# Editing a minibinder against a phage tail terminator

The target is the tail terminator from unclassified Caudoviricetes.

Target sequence: MAPRLKLQELLETILGSSEVYFQPGAQVTMDYPAIVYNVDGLDTEWADNLAYKQDVEYQVVVIHRDPDNEVWREVGRLPKSSLQRTQVVGNLNHYYFNISF

Starting binder: NPPYSEENRISLMLAAVPHLPGFEDLYLRGSEADRFRFVERLAREHGLSVERAREVMEEYAAGYLRAARRQ

Structure prediction before any mutation:
């Protein structure tokens, strides 16, 4: 299974629903809570000889009405996950993560 | 039934911002005219008033810059 699809499944499991959107267009209608994620970079590691490793960096945004939700904490516990910032818009809390996967 | 609410459009907009051409060099570091044109385009693309997009972007950029300063 492609690495992005493994990340998709993992985020759906954490969220408890299928409201996980990869690089959605502006016209997508979401139910909340939701997770939106985008490719944000590529991290390449080079070894002395010909071996190397590549991880894709994702911005992962958790969007939740409940300020006491556990979803953002669970996303924050993923390997190579780092909370970057938060923002509240109306009644929606946004939690911005960088996740290397 | 998920709505095409203003909140939904703003959430999608905010997720897209760091990947938009011109966010860093025009909005963050550009002239006042550059910022205004960036915000006008953003508002049009997401069906928001210019004033609403400006307000949301001011808060977004403040958080973005604060996170960047922690490095």
């Amino acid at each position: 299974m492609a690495p992005r699809l493994k990340l998709q499944e993992l985020l759906e499991t954490i969220l408890g629903s299928s409201e996980v959107y990869f690089q959605p267009g502006a016209q997508v209608t979401m139910d909340y809570p939701a997770i939106v994620y985008n490719v944000d970079g590529l991290d390449t590691e080079w070894a002395d000889n010909l071996a190397y490793k590549q991880d894709v960096e994702y911005q992962v945004v958790v969007i939740h009405r409940d300020p006491d939700n556990e979803v953002w904490r669970e996303v924050g516990r993923l390997p190579k996950s780092s909370l970057q910032r938060t923002q509240v818009v109306g009644n929606l809390n946004h939690y911005y993560f960088n996740i290397s996967f | 039934n998920p709505p095409y609410s203003e909140e939904n459009r703003i959430s999608l907009m905010l997720a897209a911002v760091p990947h938009l051409p011109g966010f860093e060099d025009l909005y963050l570091r550009g002239s006042e005219a550059d910022r205004f044109r960036f915000v006008e385009r953003l508002a049009r693309e997401h069906g928001l008033s210019v004033e609403r997009a400006r307000e949301v972007m001011e808060e977004y950029a403040a958080g973005y810059l604060r996170a960047a300063r922690r490095q």

All structures and binding effects described here are computational predictions, and none has been measured.

## 1. S to D at position 11

Upon changing S to D at position 11, the complex is predicted to form far less readily. The serine, in the binder's first helix, hydrogen bonds to target H94, whereas the aspartate variant has no reliable bound pose. A likely reason is that this spot cannot accommodate a larger, charged group. The starting binder remains the template, the design that each edit is made on.

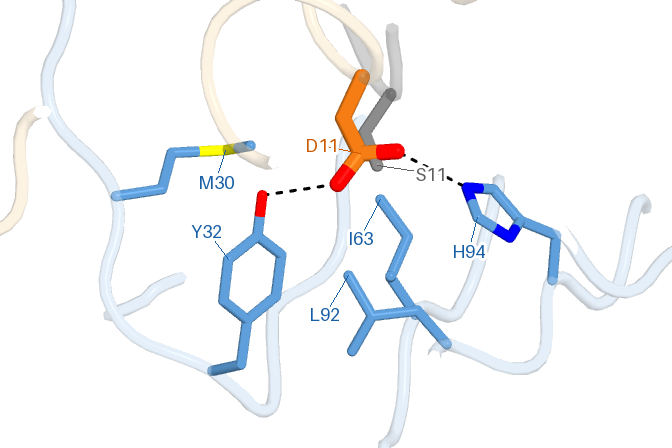
S to D at position 11 near target M30, Y32, L92 and H94, with the old side chain gray, the new one orange and target residues blue. Only one of the repeated predictions is pictured each time, with dashes for its possible hydrogen bonds; only those that persist from model to model count as bonds in the text.

## 2. I to R at position 10

Changing I to R at position 10 renders the binder much less sticky toward the target in the prediction. The isoleucine, also in helix 1, rests against target V89, and with arginine the binder cannot be placed with confidence. A long, charged side chain is probably a poor partner for that hydrophobic valine. I10 stays.

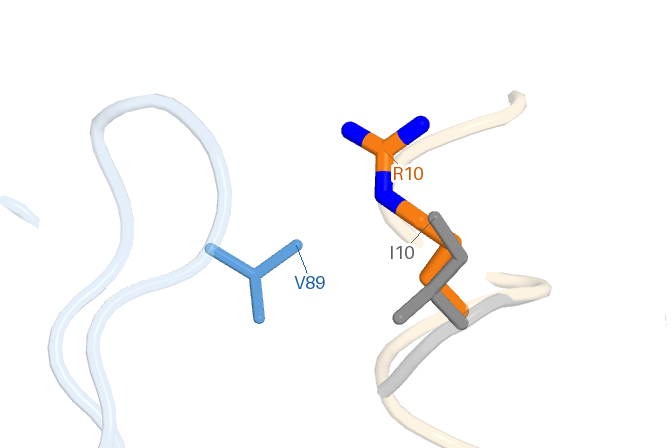
I to R at position 10, beside target V89.

## 3. P to I at position 2

Introduced into this binder, P to I at position 2 is a predicted setback for binding. The proline, in the N-terminal loop, lies against target D31, while isoleucine finds no lasting partner. Binder Y4 gains a hydrogen bond to the backbone of target M30 and contact with target Y32, but apparently these do not compensate. The template keeps P2.

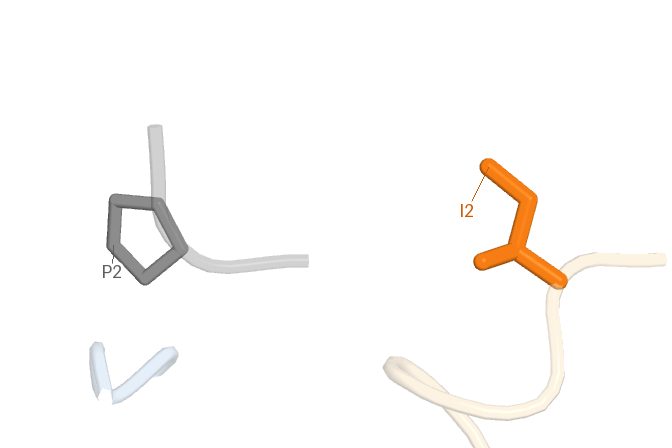
P to I at position 2, with the old binder laid onto the new pose and no target residue close enough to draw.

## 4. A to Q at position 15, P to E at 18, H to L at 19

With A to Q at position 15, P to E at position 18 and H to L at position 19, the complex is expected to form far less readily. In the template's first helix, A15 touches target V36 and hydrogen bonds through its backbone to target Q59, which P18 grazes. Binder H19 lies against target N38 and D40 and hydrogen bonds to the latter.

The variant has no dependable pose. Crowding at 15 or the loss of histidine's polar ring could be responsible, but the effects cannot be separated. All three edits are dropped.

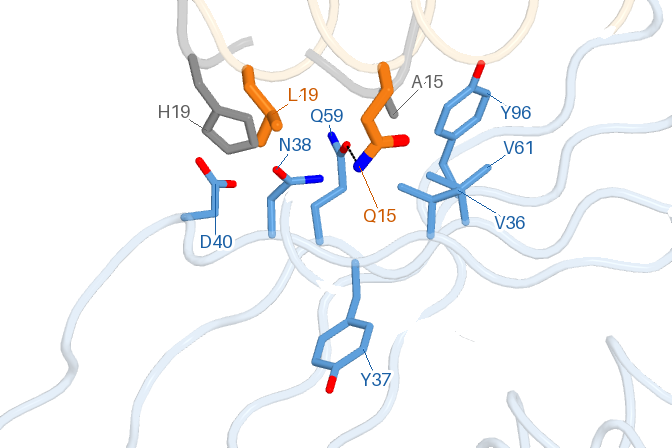
A to Q at position 15 and H to L at position 19, near target V36, N38, D40 and Q59.

## 5. S to N at position 11

Changing S to N at position 11 leaves the modelled binder far less sticky. The serine's hydrogen bond to target H94 gives way to a complex with no trustworthy arrangement. Asparagine is neutral yet fares as badly as aspartate, which suggests that size or shape matters here more than charge. S11 is kept.

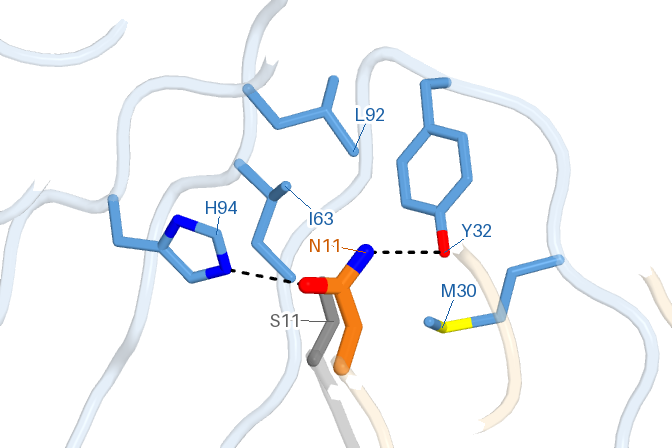
S to N at position 11, among target M30, Y32, I63, L92 and H94.

## 6. A to T at position 15

In this binder, A to T at position 15 is a predicted improvement for binding. Threonine keeps alanine's contact with target V36 and its backbone hydrogen bond to target Q59, and also reaches target V61. Its small branch plausibly fills spare room beside these strand valines. Elsewhere, binder A67 gains contact with target R85, and binder V56 loses its backbone hydrogen bond to target Q87. This variant becomes the template.

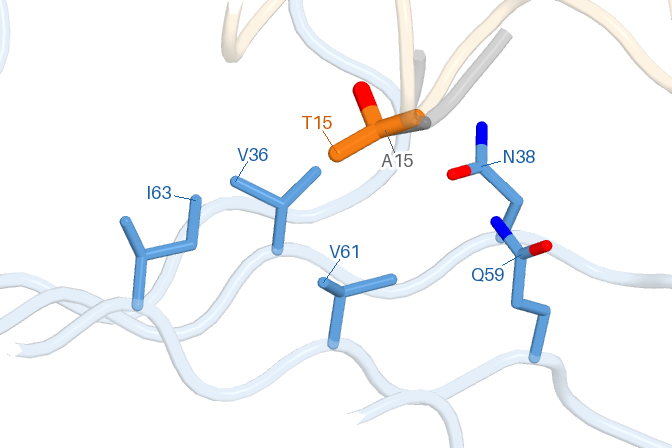
A to T at position 15, facing target V36, Q59 and V61.

## 7. E to S at position 59

After changing E to S at position 59, the complex is computed to form less readily. The glutamate, in helix 4, leans on target Q87, and serine hydrogen bonds to that residue instead. Binder L14 also gains contact with target V89 and a backbone hydrogen bond to target Y96. The longer side chain's packing may be worth more than these additions. E59 stays.

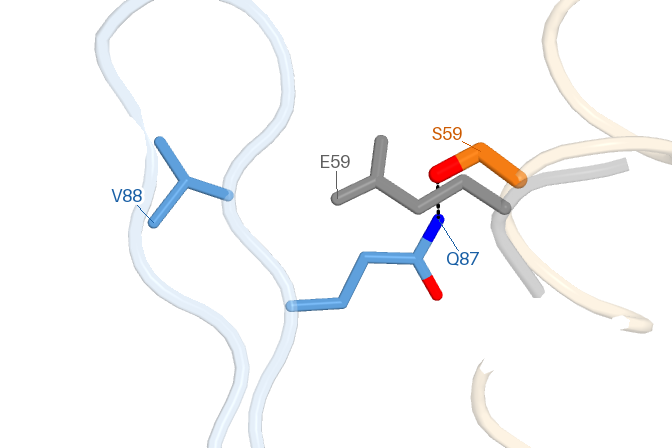
E to S at position 59, beside target Q87 and V88.

## 8. T to I at position 15

Changing T to I at position 15 is predicted to make the binder less sticky. Isoleucine touches the same target valines, V36 and V61, and keeps the backbone hydrogen bond to target Q59, so the contacts do not explain the drop. The site may suit something bigger than alanine but smaller or more polar than isoleucine. T15 is retained.

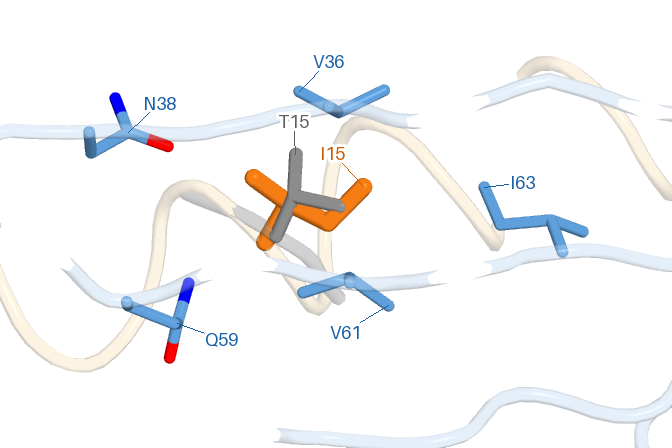
T to I at position 15, near target V36, N38, Q59 and V61.

## 9. Y to R at position 60

Placed in the template, Y to R at position 60 is a large setback for predicted binding. The tyrosine, in helix 4, nestles against target R85 and Y96 and hydrogen bonds to R85. The arginine variant yields no convincing pose. It removes the aromatic ring and would bring a positive charge near the target's arginine, and either could hurt. Y60 stays.

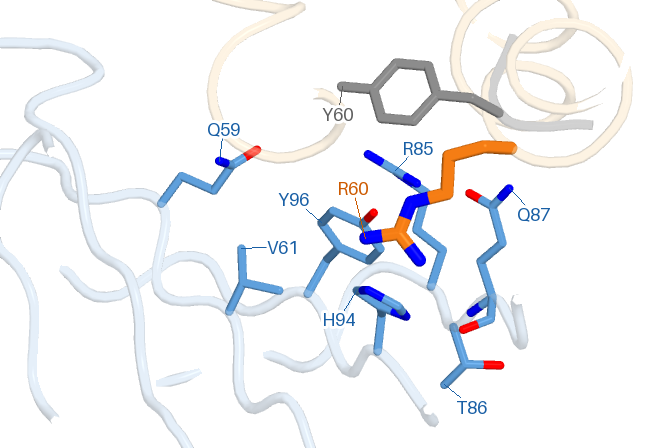
Y to R at position 60, with the variant laid onto the earlier design's pose, near target R85, Q87 and Y96.

## 10. N to S at position 8

Upon changing N to S at position 8, the modelled complex forms less readily. From helix 1, the asparagine hydrogen bonds to target Y32 and to the backbone of target V28 and M30. Serine bonds to Y32 and rests against it, but loses the backbone bonds, and binder Y4 slips off target Q27. Serine seems too short to hold this target loop as the amide does, and the edit is discarded.

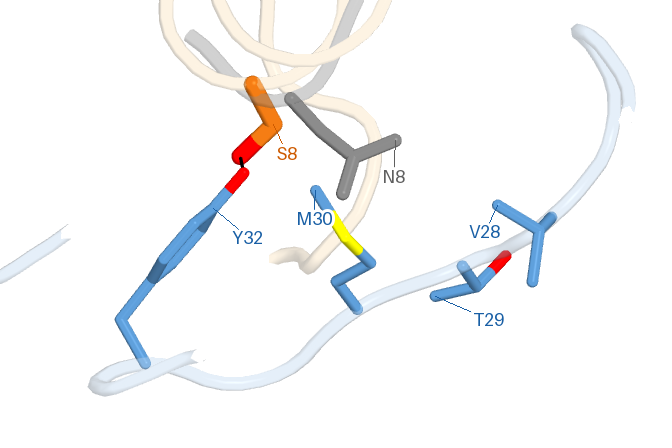
N to S at position 8, beside target V28, T29, M30 and Y32.

## 11. E to Y at position 59

Changing E to Y at position 59 is expected to render the binder far less sticky. Glutamate's packing against target Q87 is replaced by a bond from the binder backbone. The tyrosine also hydrogen bonds to the backbone of target V88 and touches target V88 and V89, while binder L14 gains contact with V89. These richer contacts do not account for so poor a result. The template keeps E59.

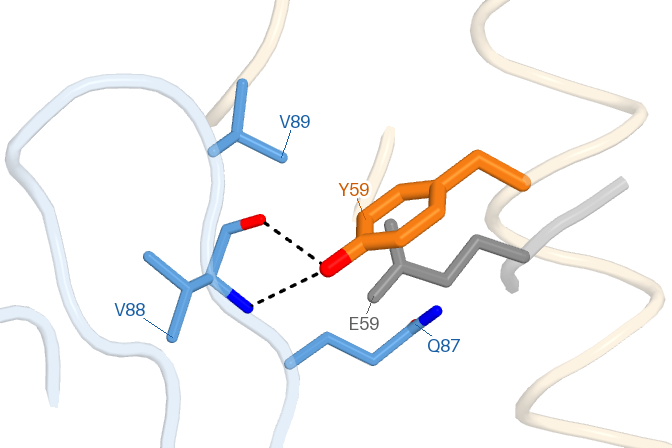
E to Y at position 59, alongside target Q87, V88 and V89.

## 12. L to M at position 14

Introduced here, L to M at position 14 is a setback for computed binding. The leucine, in helix 1, sits against target Q87 and H94. Methionine keeps both, adds target V89 and hydrogen bonds through its backbone to target Y96. Meanwhile, binder E59 trades its packing against target Q87 for a backbone hydrogen bond. That shift, or the cost of ordering a flexible methionine, may outweigh the gains. L14 stays.

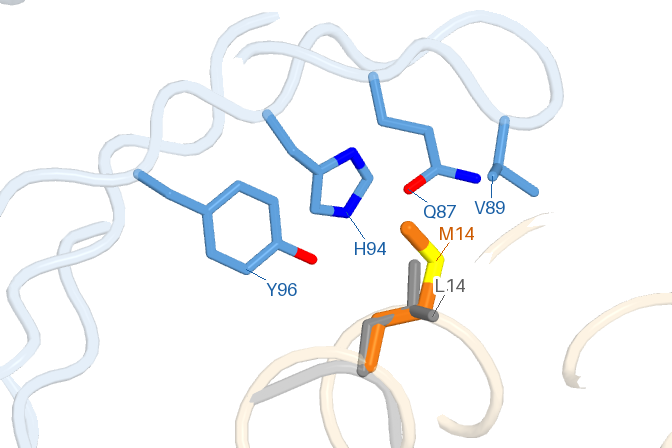
L to M at position 14, among target Q87, V89, H94 and Y96.

## 13. E to S at position 7

With E to S at position 7, the complex is predicted to assemble less readily. In the template, this helix 1 glutamate forms a salt bridge with target R65 and lies against target L92. Serine only brushes target Y32 and L92, and binder Y4 shifts from target Q27 to Y32. Losing both charge and reach is the likely cost, and E7 is kept.

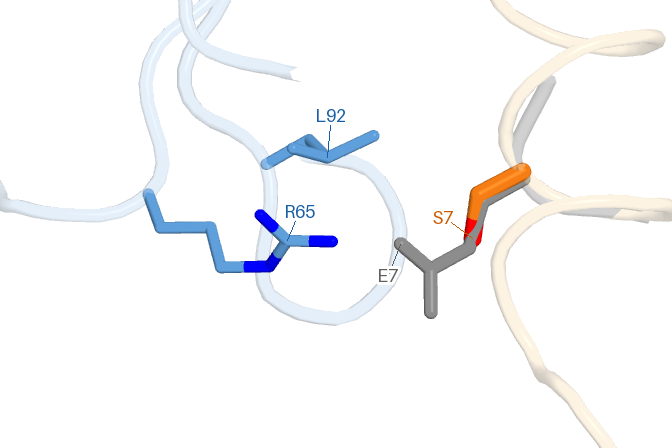
E to S at position 7, near target R65 and L92.

## 14. Y to V at position 60

Changing Y to V at position 60 makes the binder much less sticky in the model. Valine loses the tyrosine's interactions with target R85 and Y96 and merely skims target Q87. Binder E59 also stops packing against Q87, although binder L14 and H19 pick up target V89 and Q59, respectively. Taken with the arginine variant, this points to a need for tyrosine's ring and perhaps its hydroxyl. The template is unchanged.

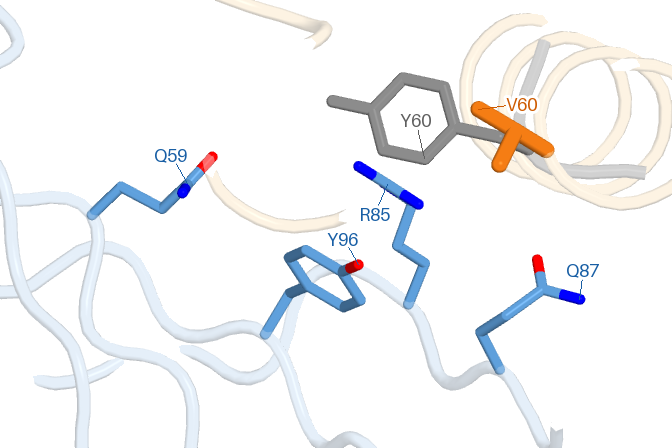
Y to V at position 60, near target R85, Q87 and Y96.

## 15. P to T at position 18

Brought into this binder, P to T at position 18 is an improvement for predicted binding. Proline only grazes target Q59, and threonine is similarly loose against target D40 and Q59. Binder Y64 gains contact with target R85, while binder H19 stops packing against target D40.

The local contacts explain little. Proline lacks the backbone NH that helices use for hydrogen bonding, so replacing it may relax helix 1. This variant becomes the template, carrying T15 and T18.

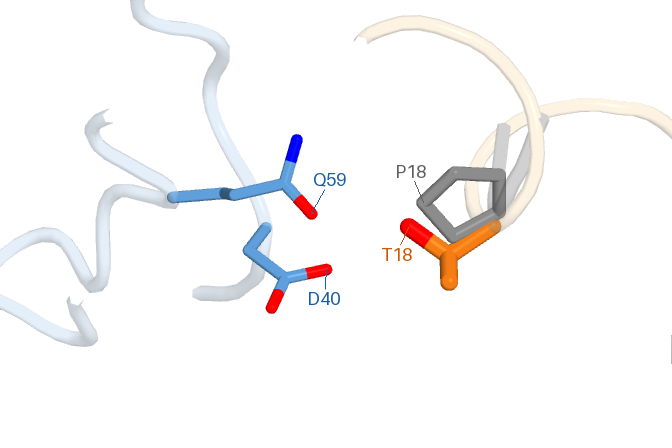
P to T at position 18, near target D40 and Q59.

## 16. Y to D at position 4, L to F at 14, E to R at 59

Upon changing Y to D at position 4, L to F at position 14 and E to R at position 59, the complex is computed to form far less readily. In the template, Y4 has no stable partner, L14 touches target Q87 and H94, and E59 also touches Q87. No reliable pose emerges for the variant. Earlier edits at 14 and 59 make disruption around Q87 plausible, but no single edit can be blamed. None is kept.

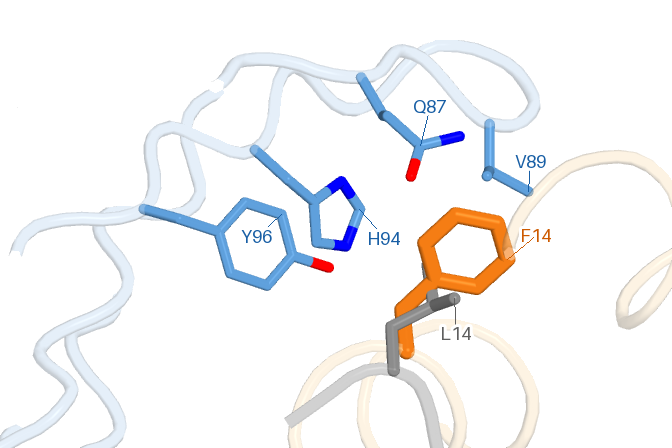
L to F at position 14, among target Q87, V89, H94 and Y96.

## 17. Y to L at position 4, E to T at 45, G to N at 63

Together, Y to L at position 4, E to T at position 45 and G to N at position 63 are predicted to render the binder far stickier. Where the loop tyrosine has no lasting contact, leucine settles against target Q27, V28 and T29. In helix 4, glycine hardly reaches target R85, whereas asparagine lies against it and hydrogen bonds to the backbone of target T86. Position 45, in helix 3, stays peripheral, grazing target A26 before and A26 and Q27 after.

The backbones of binder L14 and Y60 gain hydrogen bonds to target Y96 and Q87, respectively. In exchange, binder N8 loses its bond to target Y32, L14 its packing against target Q87, and Y60 its packing against target R85. New holds on both a loop and a strand may explain the gain, though no variant isolates any of these edits. All three enter the template.

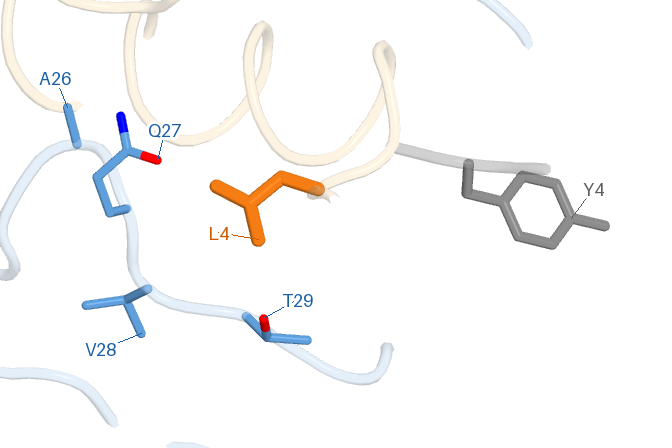
Y to L at position 4, with the old binder laid onto the new pose, beside target A26, Q27, V28 and T29.

## 18. V to K at position 56

Introduced into the template, V to K at position 56 is a large predicted setback for binding. This helix 4 valine hydrogen bonds to target Q87 through its backbone, and the lysine variant cannot be confidently positioned. Lysine could offer the same backbone bond, so that contact alone is no explanation. Its length and charge may disturb the helix's packing. V56 stays.

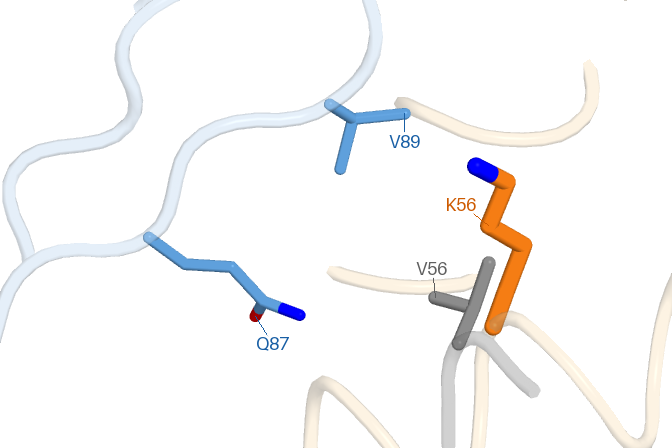
V to K at position 56, near target Q87 and V89.

## 19. L to M at position 4, S to G at 11, Q to D at 71

With L to M at position 4, S to G at position 11 and Q to D at position 71, the complex is expected to form less readily. Methionine keeps target Q27 and V28 but loses T29. Glycine gives up serine's contact with target Y32 and its hydrogen bond to target H94. At the C-terminus, aspartate loses glutamine's hydrogen bond to target Q84.

Binder N8 gains packing against target T29 and M30, but binder L14 lets go of target H94 and Y96, and binder Y60 loses its backbone bond to target Q87. Each edit removes an interaction, so the cost may be shared. The edits are dropped.

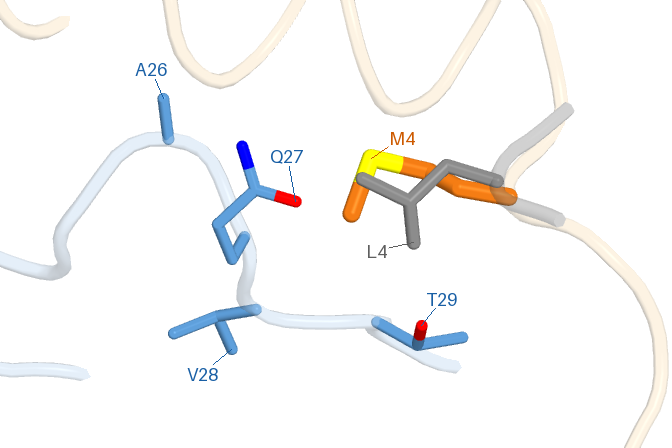
L to M at position 4, beside target Q27, V28 and T29.

## The best design and what the target wants

The best design is variant 17, predicted to bind far better than the start. It carries Y to L at position 4, A to T at position 15, P to T at position 18, E to T at position 45 and G to N at position 63.

Final binder: NPPLSEENRISLMLTAVTHLPGFEDLYLRGSEADRFRFVERLARTHGLSVERAREVMEEYAANYLRAARRQ

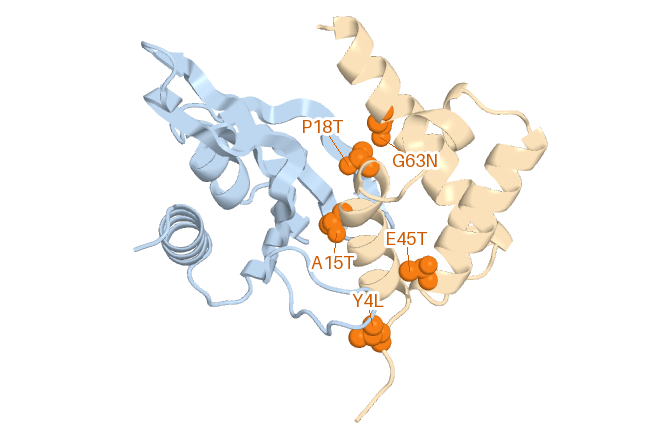
The whole final complex, with the target pale blue, the binder pale orange and side chains that differ from the start as orange spheres.

The predictions favor an interface carried by binder helices 1 and 4. On helix 1, they favor an acidic residue at 7 for target R65, an amide at 8 for the backbone of target V28 and M30, and a small hydroxyl at 11 for target H94. Aliphatic side chains at 10 and 14 suit target V89 and H94. Threonine is the best residue tried at 15, against target V36 and V61, and it beats proline at 18. Binder L12 covers the target loop around P24 to M30, and binder H19 bonds to target D40, although neither is tested alone.

On helix 4, the predictions favor valine at 56 and glutamate at 59 beside target Q87, and tyrosine at 60 for target R85 and Y96. Asparagine at 63 against target R85 and T86, leucine at loop position 4 against target Q27 to T29, and threonine at 45 are supported only as a set.

The computed outcomes argue against larger residues at 11, long positive side chains at 10, 56 or 60, and shortening those at 7, 8, 59 or 60. They also discourage choosing an edit just because it adds contacts, since methionine at 14 and tyrosine at 59 both touch more of the target yet lower predicted binding.